Student: The target is the thiamine biosynthesis protein ThiS from Aquabacterium.

Target sequence: MPASAGGRHPFTRQDHVMSHSDELTIHTDRGPLTLRAGSTLADAVDLVLAGTDRDPASVATAVNGGFVPRDARARHVLADGDAVLCFSPITGG

Starting binder: QLNKLKILGFSVVAENSNGNPILGTRMRIKDMTVDVYLLKKKDGSVELAVELDRPGKPIVSYYQKNIPASEAKKTLEKIIEKLKQ

The two are predicted to dock like this:
């Protein structure tokens, strides 16, 4: 019974317990972040901006060096190791 | 090439994951705030992104890939002229 996680998986909660195949790591300017497999760029932006006053509509995004328009974020499925960058035209002035 | 864009008010706004700078500027055209970004790729071509913000309206994004670096300024000028119409 290859349940999952390090092997055991009787029941329980579970969920966040150990399944590495259910998670991916992306790299952002806030450092690495863990997401569930199947997460999109829209999900990543919400996570990157959580706890800040910045609105997802106020930033532009790139994945692995390429621009991704705001209206494509919800369809852009992320892969493990993707580099996700949020930016705007005025960063310190 | 991209150095000529500094005369148009572009500055480096981020470092892309490929190590190249992302250039950006903000301008006003009519009642729109227009954010423009240039992303240089490893092969020397450029992606141009233009995002339009009118108060009370959703942001509209346009982008164009695979622009030769020597054509980036001309391509931008054509887009800006269309927006002024």
């Amino acid at each position: 019974m290859p349940a999952s996680a390090g092997g055991r998986h009787p029941f329980t909660r579970q969920d966040h317990v150990m399944s590495h195949s259910d998670e991916l790591t992306i790299h952002t300017d806030r450092g690495p972040l863990t997401l569930r497999a199947g997460s999109t760029l829209a999900d990543a932006v919400d996570l990157v901006l959580a706890g800040t006053d910045r609105d997802p509509a106020s930033v532009a995004t790139a994945v692995n060096g390429g621009f991704v328009p705001r209206d494509a974020r919800a369809r852009h499925v992320l892969a493990d190791g993707d580099a996700v960058l949020c930016f705007s035209p005025i960063t310190g002035g | 090439q991209l150095n000529k864009l500094k005369i148009l008010g572009f500055s480096v706004v981020a470092e892309n994951s490929n190590g190249n700078p992302i250039l950006g500027t903000r301008m006003r055209i009519k009642d729109m705030t227009v954010d423009v970004y240039l992303l240089k790729k490893k092969d020397g071509s450029v992606e141009l992104a233009v995002e339009l913000d009118r108060p009370g309206k959703p942001i509209v994004s346009y982008y164009q890939k695979n622009i030769p670096a020597s054509e980036a300024k001309k391509t931008l000028e054509k887009i800006i002229e269309k927006l002024k119409q």

All structures and binding effects here are computed estimates, with no experimental test behind them.

Can the E15L/N16T/I79V variant out-bind the starting design?

Tutor: No, it is predicted to tie. Binder positions 16 and 17 lose their hydrogen bonds to the target's G65 backbone, while I22 and Y37 pick up contact with target F67. Position 15 only grazes the target, and 79 sits away from it in a helix. The changes may offset each other, and the starting design remains the current lead.

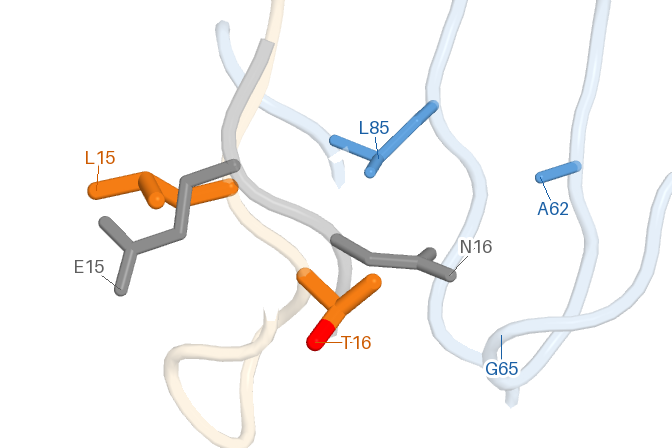
E15L and N16T near target A62, G65 and L85, with old side chains gray, new ones orange and target residues blue. Dashes in these pictures mark polar contacts in a single prediction; the text counts only contacts that most of the models share.

Student: Is binding impaired by V13M/I22F/Y37T?

Tutor: No, it should be preserved. On the binder's strands, M13 and F22 cover more of the target than their predecessors, with F22 reaching A62, F67 and L85 as well as F87. The smaller T37 gives up target A60, S88 and P89. Gains and losses plausibly balance, so the lead stays.

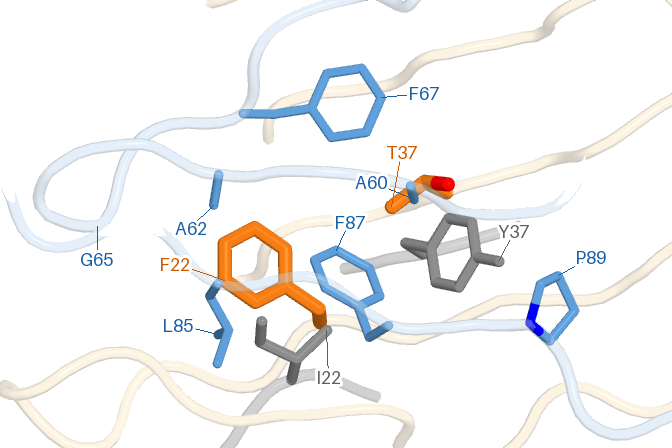
I22F and Y37T among target A60, A62, F67, L85, F87 and P89.

Student: I'm worried I59P might wreck binding. Should I be?

Tutor: No, the prediction barely moves. Proline in this binder loop rests against target R70 as isoleucine does, and binder S61 gains a hydrogen bond to that arginine's backbone. The loop seems to accept a rigid residue without benefiting.

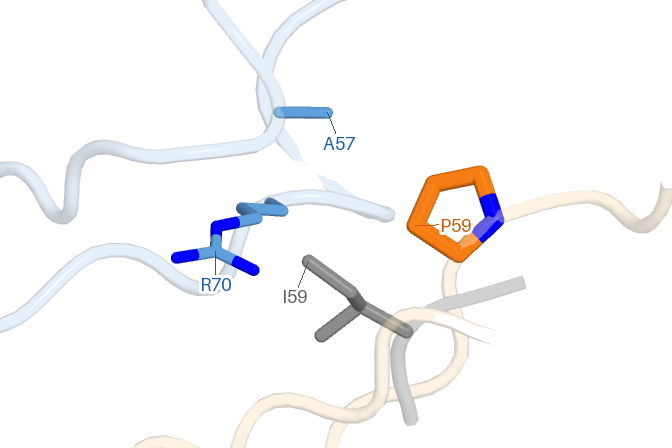
I59P beside target A57 and R70.

Student: Is the interaction with the target likely to be reinforced by I22E?

Tutor: No, it is likely to be severely undermined, and the model finds no reliable binding arrangement. I22, on the binder's second strand, normally lies against target F87. Glutamate would be costly to strip of water beside that nonpolar ring, which may explain the result.

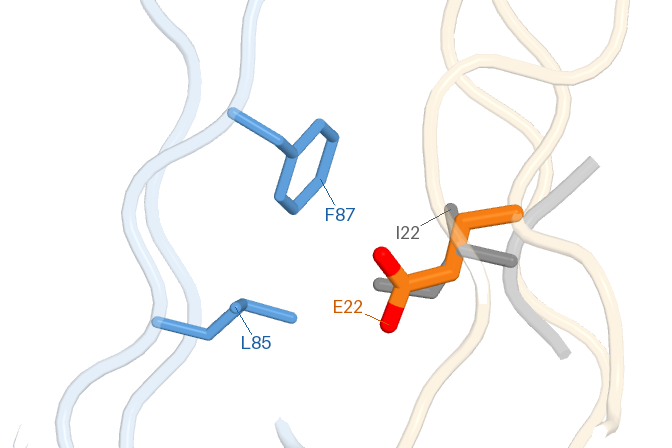
I22E near target L85 and F87.

Student: Gain, loss or no change from I22R?

Tutor: A large predicted loss, again without a trustworthy placement. Both charges fare badly, whereas phenylalanine is tolerated in the earlier combination. I infer that position 22 needs a hydrophobic side chain to cover target F87.

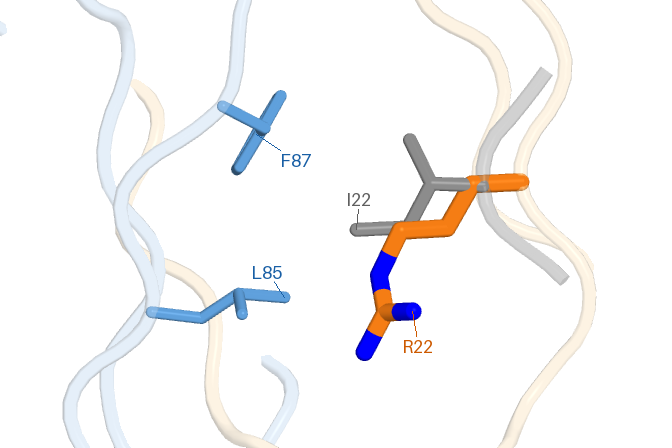
I22R overlaid on the lead's pose, near target L85 and F87.

Student: Can the D35G variant out-bind the current lead?

Tutor: No, it falls short in the prediction. D35, on the binder's third strand, sits against target P89, and glycine has no side chain to keep that contact. Glycine may also loosen the strand. A new contact between binder V13 and target S88 apparently does not compensate.

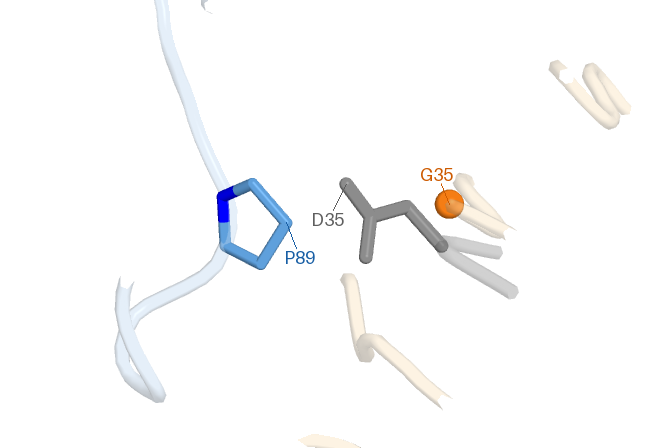
D35G next to target P89.

Student: Is binding impaired by V13T?

Tutor: No, it is expected to hold. V13, on the binder's first strand, leans on target P89, while threonine only brushes the stretch from F87 to I90. Threonine has valine's branched shape and also suits a strand, which may be enough here.

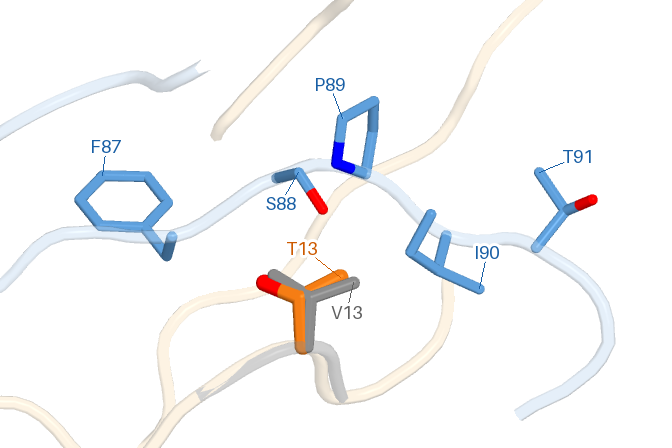
V13T along target F87, S88, P89, I90 and T91.

Student: Should I worry that Y37F might wreck binding?

Tutor: No, it seems to leave predicted binding alone. Phenylalanine keeps the tyrosine's contacts with target A60, F87, S88 and P89, and adds F67. The hydroxyl therefore looks dispensable, but removing it brings no clear advantage, so the lead keeps Y37.

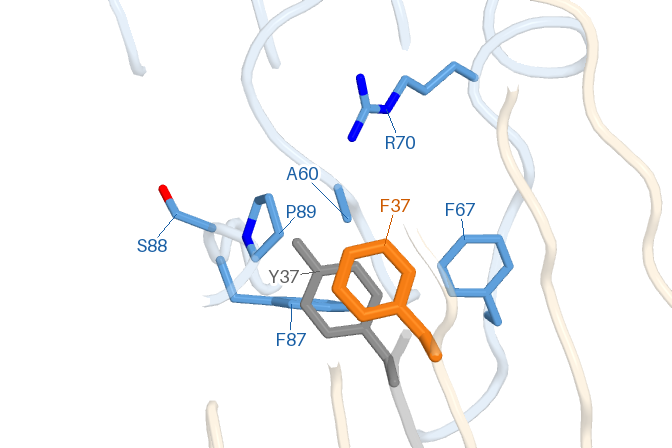
Y37F among target A60, F67, R70, F87, S88 and P89.

Student: Is the interaction likely to be reinforced by T25I/Y37L/E51W?

Tutor: No, it is likely to be badly undermined, with no dependable complex modelled. Binder T25 hardly reaches the target, but Y37 has broad contact, and E51, on the fourth strand, touches target F67 and forms a salt bridge with R70. Tryptophan cannot form that bridge and may crowd the site, though no single substitution can be blamed.

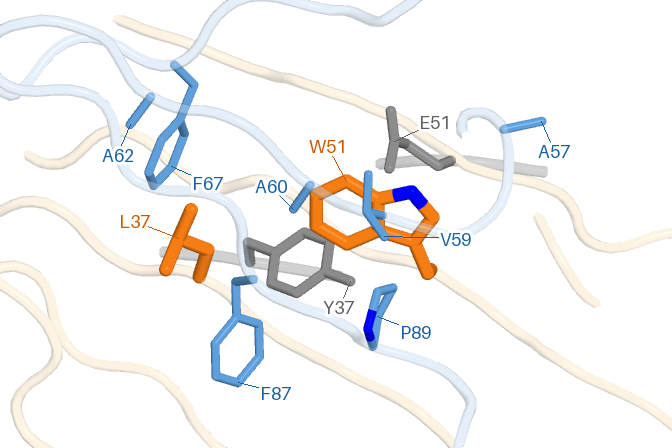
Y37L and E51W near target A57, A60, F67, F87 and P89.

Student: Gain, loss or no change from V13P?

Tutor: A steep predicted loss, and the binder's position becomes uncertain. Threonine is tolerated here, as is methionine in combination, so the trouble probably lies in the backbone. Proline lacks an amide hydrogen and could disrupt the strand that faces target P89.

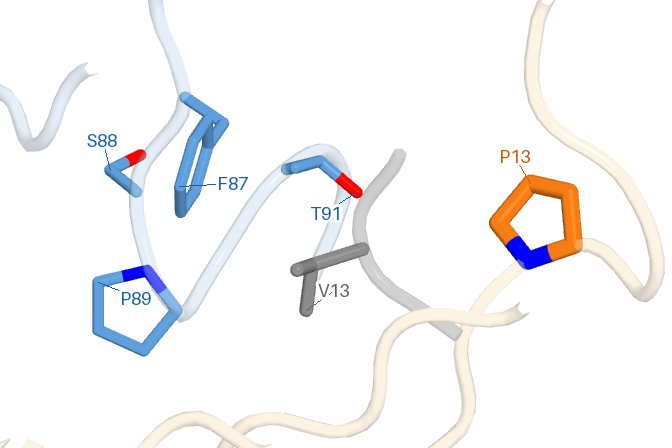
V13P overlaid on the lead's pose, near target F87, S88, P89 and T91.

Student: Can L39F/E47Y/S61A out-bind the current lead?

Tutor: No, it is predicted to bind less well. Binder F39 extends from target F67 to A62 and F87, and A61 settles against P69. However, Y47 lies on target F67 without the glutamate's hydrogen bond to its backbone, and binder S17 loses its bond to G65. The contacts don't reveal which change is responsible.

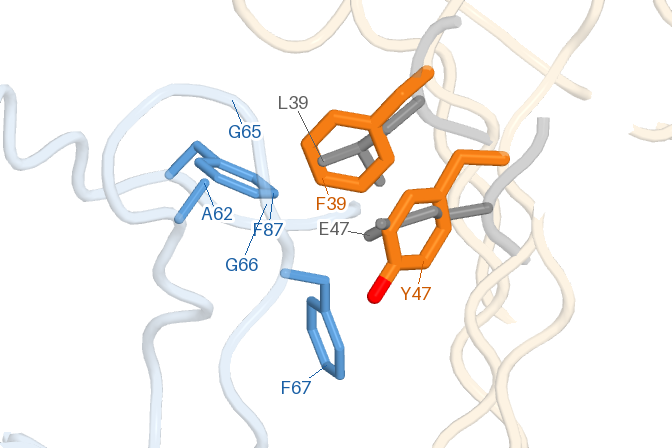
L39F and E47Y around target A62, G65, G66, F67 and F87.

Student: Is binding impaired by Y63W?

Tutor: Not at all; it is predicted to be enhanced. On the binder's fifth strand, tryptophan meets the same target residues as tyrosine, F67 and P69, and its larger ring system probably covers them better. Binder V13 also gains contact with target F87 and S88, while N16 and S17 lose their hydrogen bonds to G65, suggesting those bonds are not essential. This variant becomes the current lead.

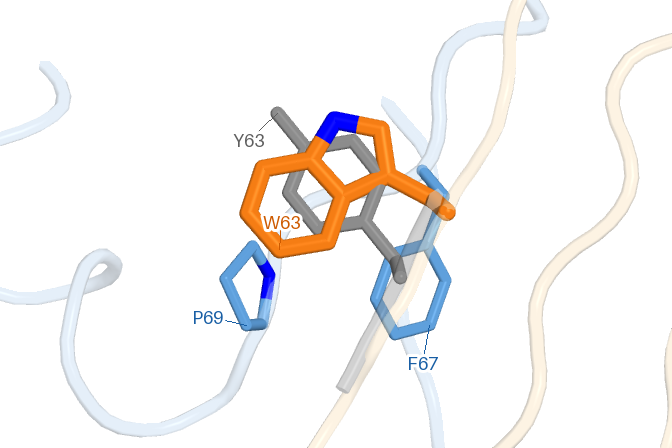
Y63W against target F67 and P69.

Student: I'm worried T25V/Y37K/E51G might wreck binding. Should I be?

Tutor: Yes, binding is predicted to worsen sharply, and no convincing complex emerges. Lysine brings charge to where binder Y37 covers target A60, F87 and P89, and glycine removes the salt bridge to R70. Either could be damaging, and the substitution at the peripheral position 25 cannot be separated from them.

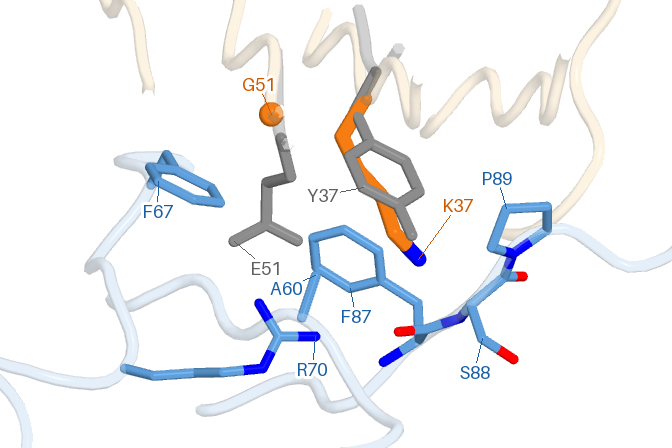
Y37K and E51G overlaid on the lead's pose, near target A60, F67, R70, F87 and P89.

Student: Is the interaction likely to be reinforced by G9L/L39F/E47D?

Tutor: Yes, likely reinforced, and this variant becomes the current lead, retaining W63. Binder F39 spans target A62, F67 and F87, where leucine reaches only F67. The shorter D47 loses its hold on target G66 and F67, and L9, in a loop, makes no lasting contact. Fuller hydrophobic coverage is a plausible cause, but L39F makes the same contacts in the weaker L39F/E47Y/S61A variant, so the credit belongs to the combination.

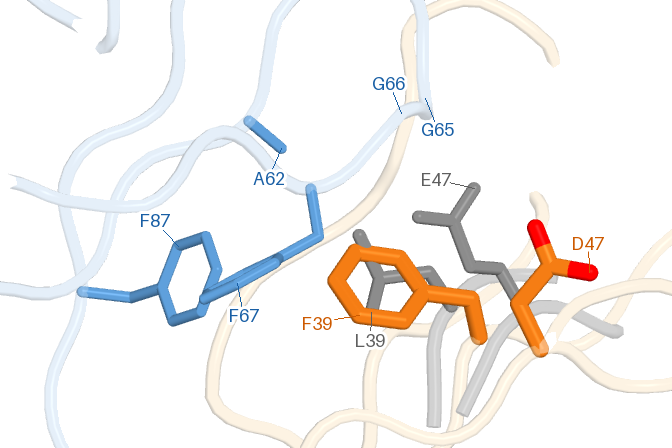
L39F and E47D around target A62, G65, G66, F67 and F87.

Student: Gain, loss or no change from S17G/D35A/E51A?

Tutor: A heavy predicted loss, leaving no credible binding mode. Binder S17 only skims target A83 in this lead, but the alanines trim the side chain touching P89 and remove the salt bridge to R70. Each variant replacing E51 fares very poorly, which suggests that it matters, although it never changes alone.

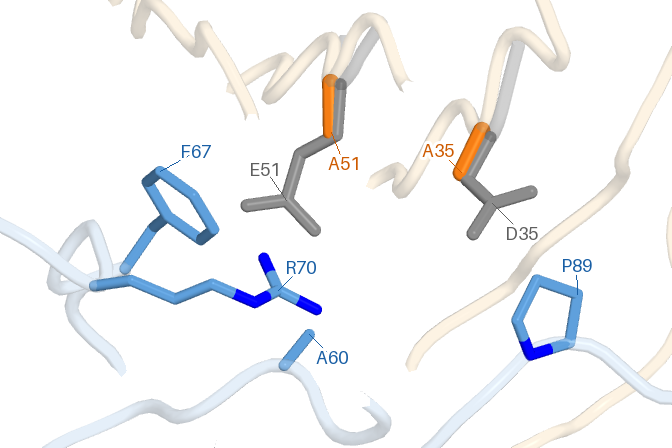
D35A and E51A overlaid on the lead's pose, near target A60, F67, R70 and P89.

Student: Can V13I/I22K/I59K out-bind the current lead?

Tutor: No, it falls far short in the model, which cannot place it with confidence. V13I is conservative, but binder K22 would put a charge against target F87, and K59 would face the similarly charged R70. The earlier charged substitutions at 22 make K22 a strong suspect, without proving it responsible.

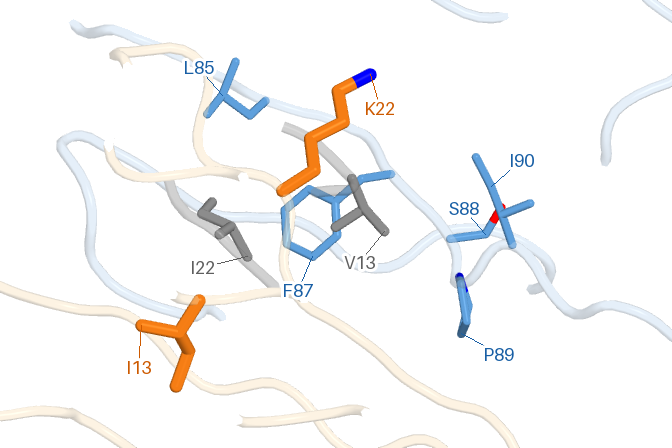
V13I and I22K overlaid on the lead's pose, near target L85, F87, S88, P89 and I90.

Student: Is binding impaired by V60T?

Tutor: No, it should be preserved. Neither side chain at this position on the binder's fifth strand keeps contact with the target, and both suit a strand. The lead keeps V60.

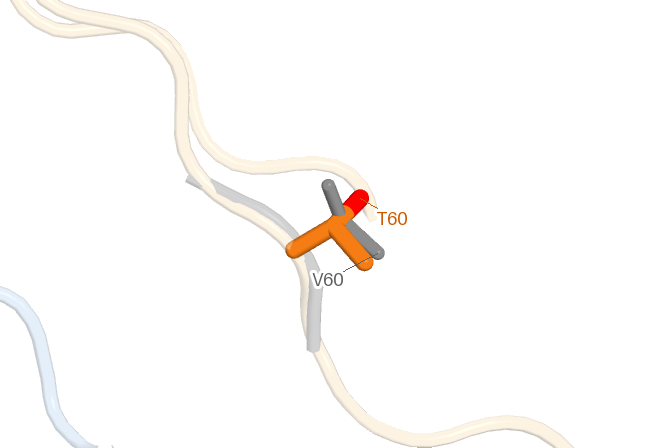
V60T, with no target residue close enough to be drawn.

Student: Which design is best overall?

Tutor: The one carrying G9L/L39F/E47D/Y63W. It is predicted to bind far better than the starting design, with a confidently modelled interface.

Final binder: QLNKLKILLFSVVAENSNGNPILGTRMRIKDMTVDVYLFKKKDGSVDLAVELDRPGKPIVSYWQKNIPASEAKKTLEKIIEKLKQ

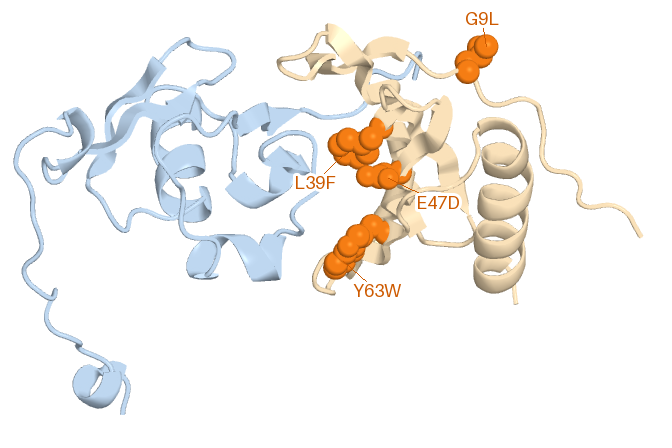
The final complex, with the target pale blue, the binder pale orange and side chains that differ from the start as orange spheres.

Student: So what does this target want from a binder?

Tutor: The predictions favor a strand surface that covers the target's nonpolar F67, P69, F87 and P89. On the binder, that means a hydrophobic residue at 22 against F87 and tryptophan at 63 over F67 and P69, the clearest single improvement. Tyrosine or phenylalanine suits 37, though threonine passes alongside larger residues at 13 and 22. Phenylalanine at 39 bridges the target's two phenylalanines and is favored in combination with L9 and D47.

They also favor keeping binder D35 against target P89, E51 paired with R70, and a strand-friendly residue at 13. Positions 59 and 60 allow some variation, and the hydrogen bonds to the target's G65 and F67 backbone appear expendable. Avoid charge at 22, proline at 13 and glycine at 35, and be wary of replacing E51 or putting lysine at 37 or 59, although those warnings rest on combined substitutions.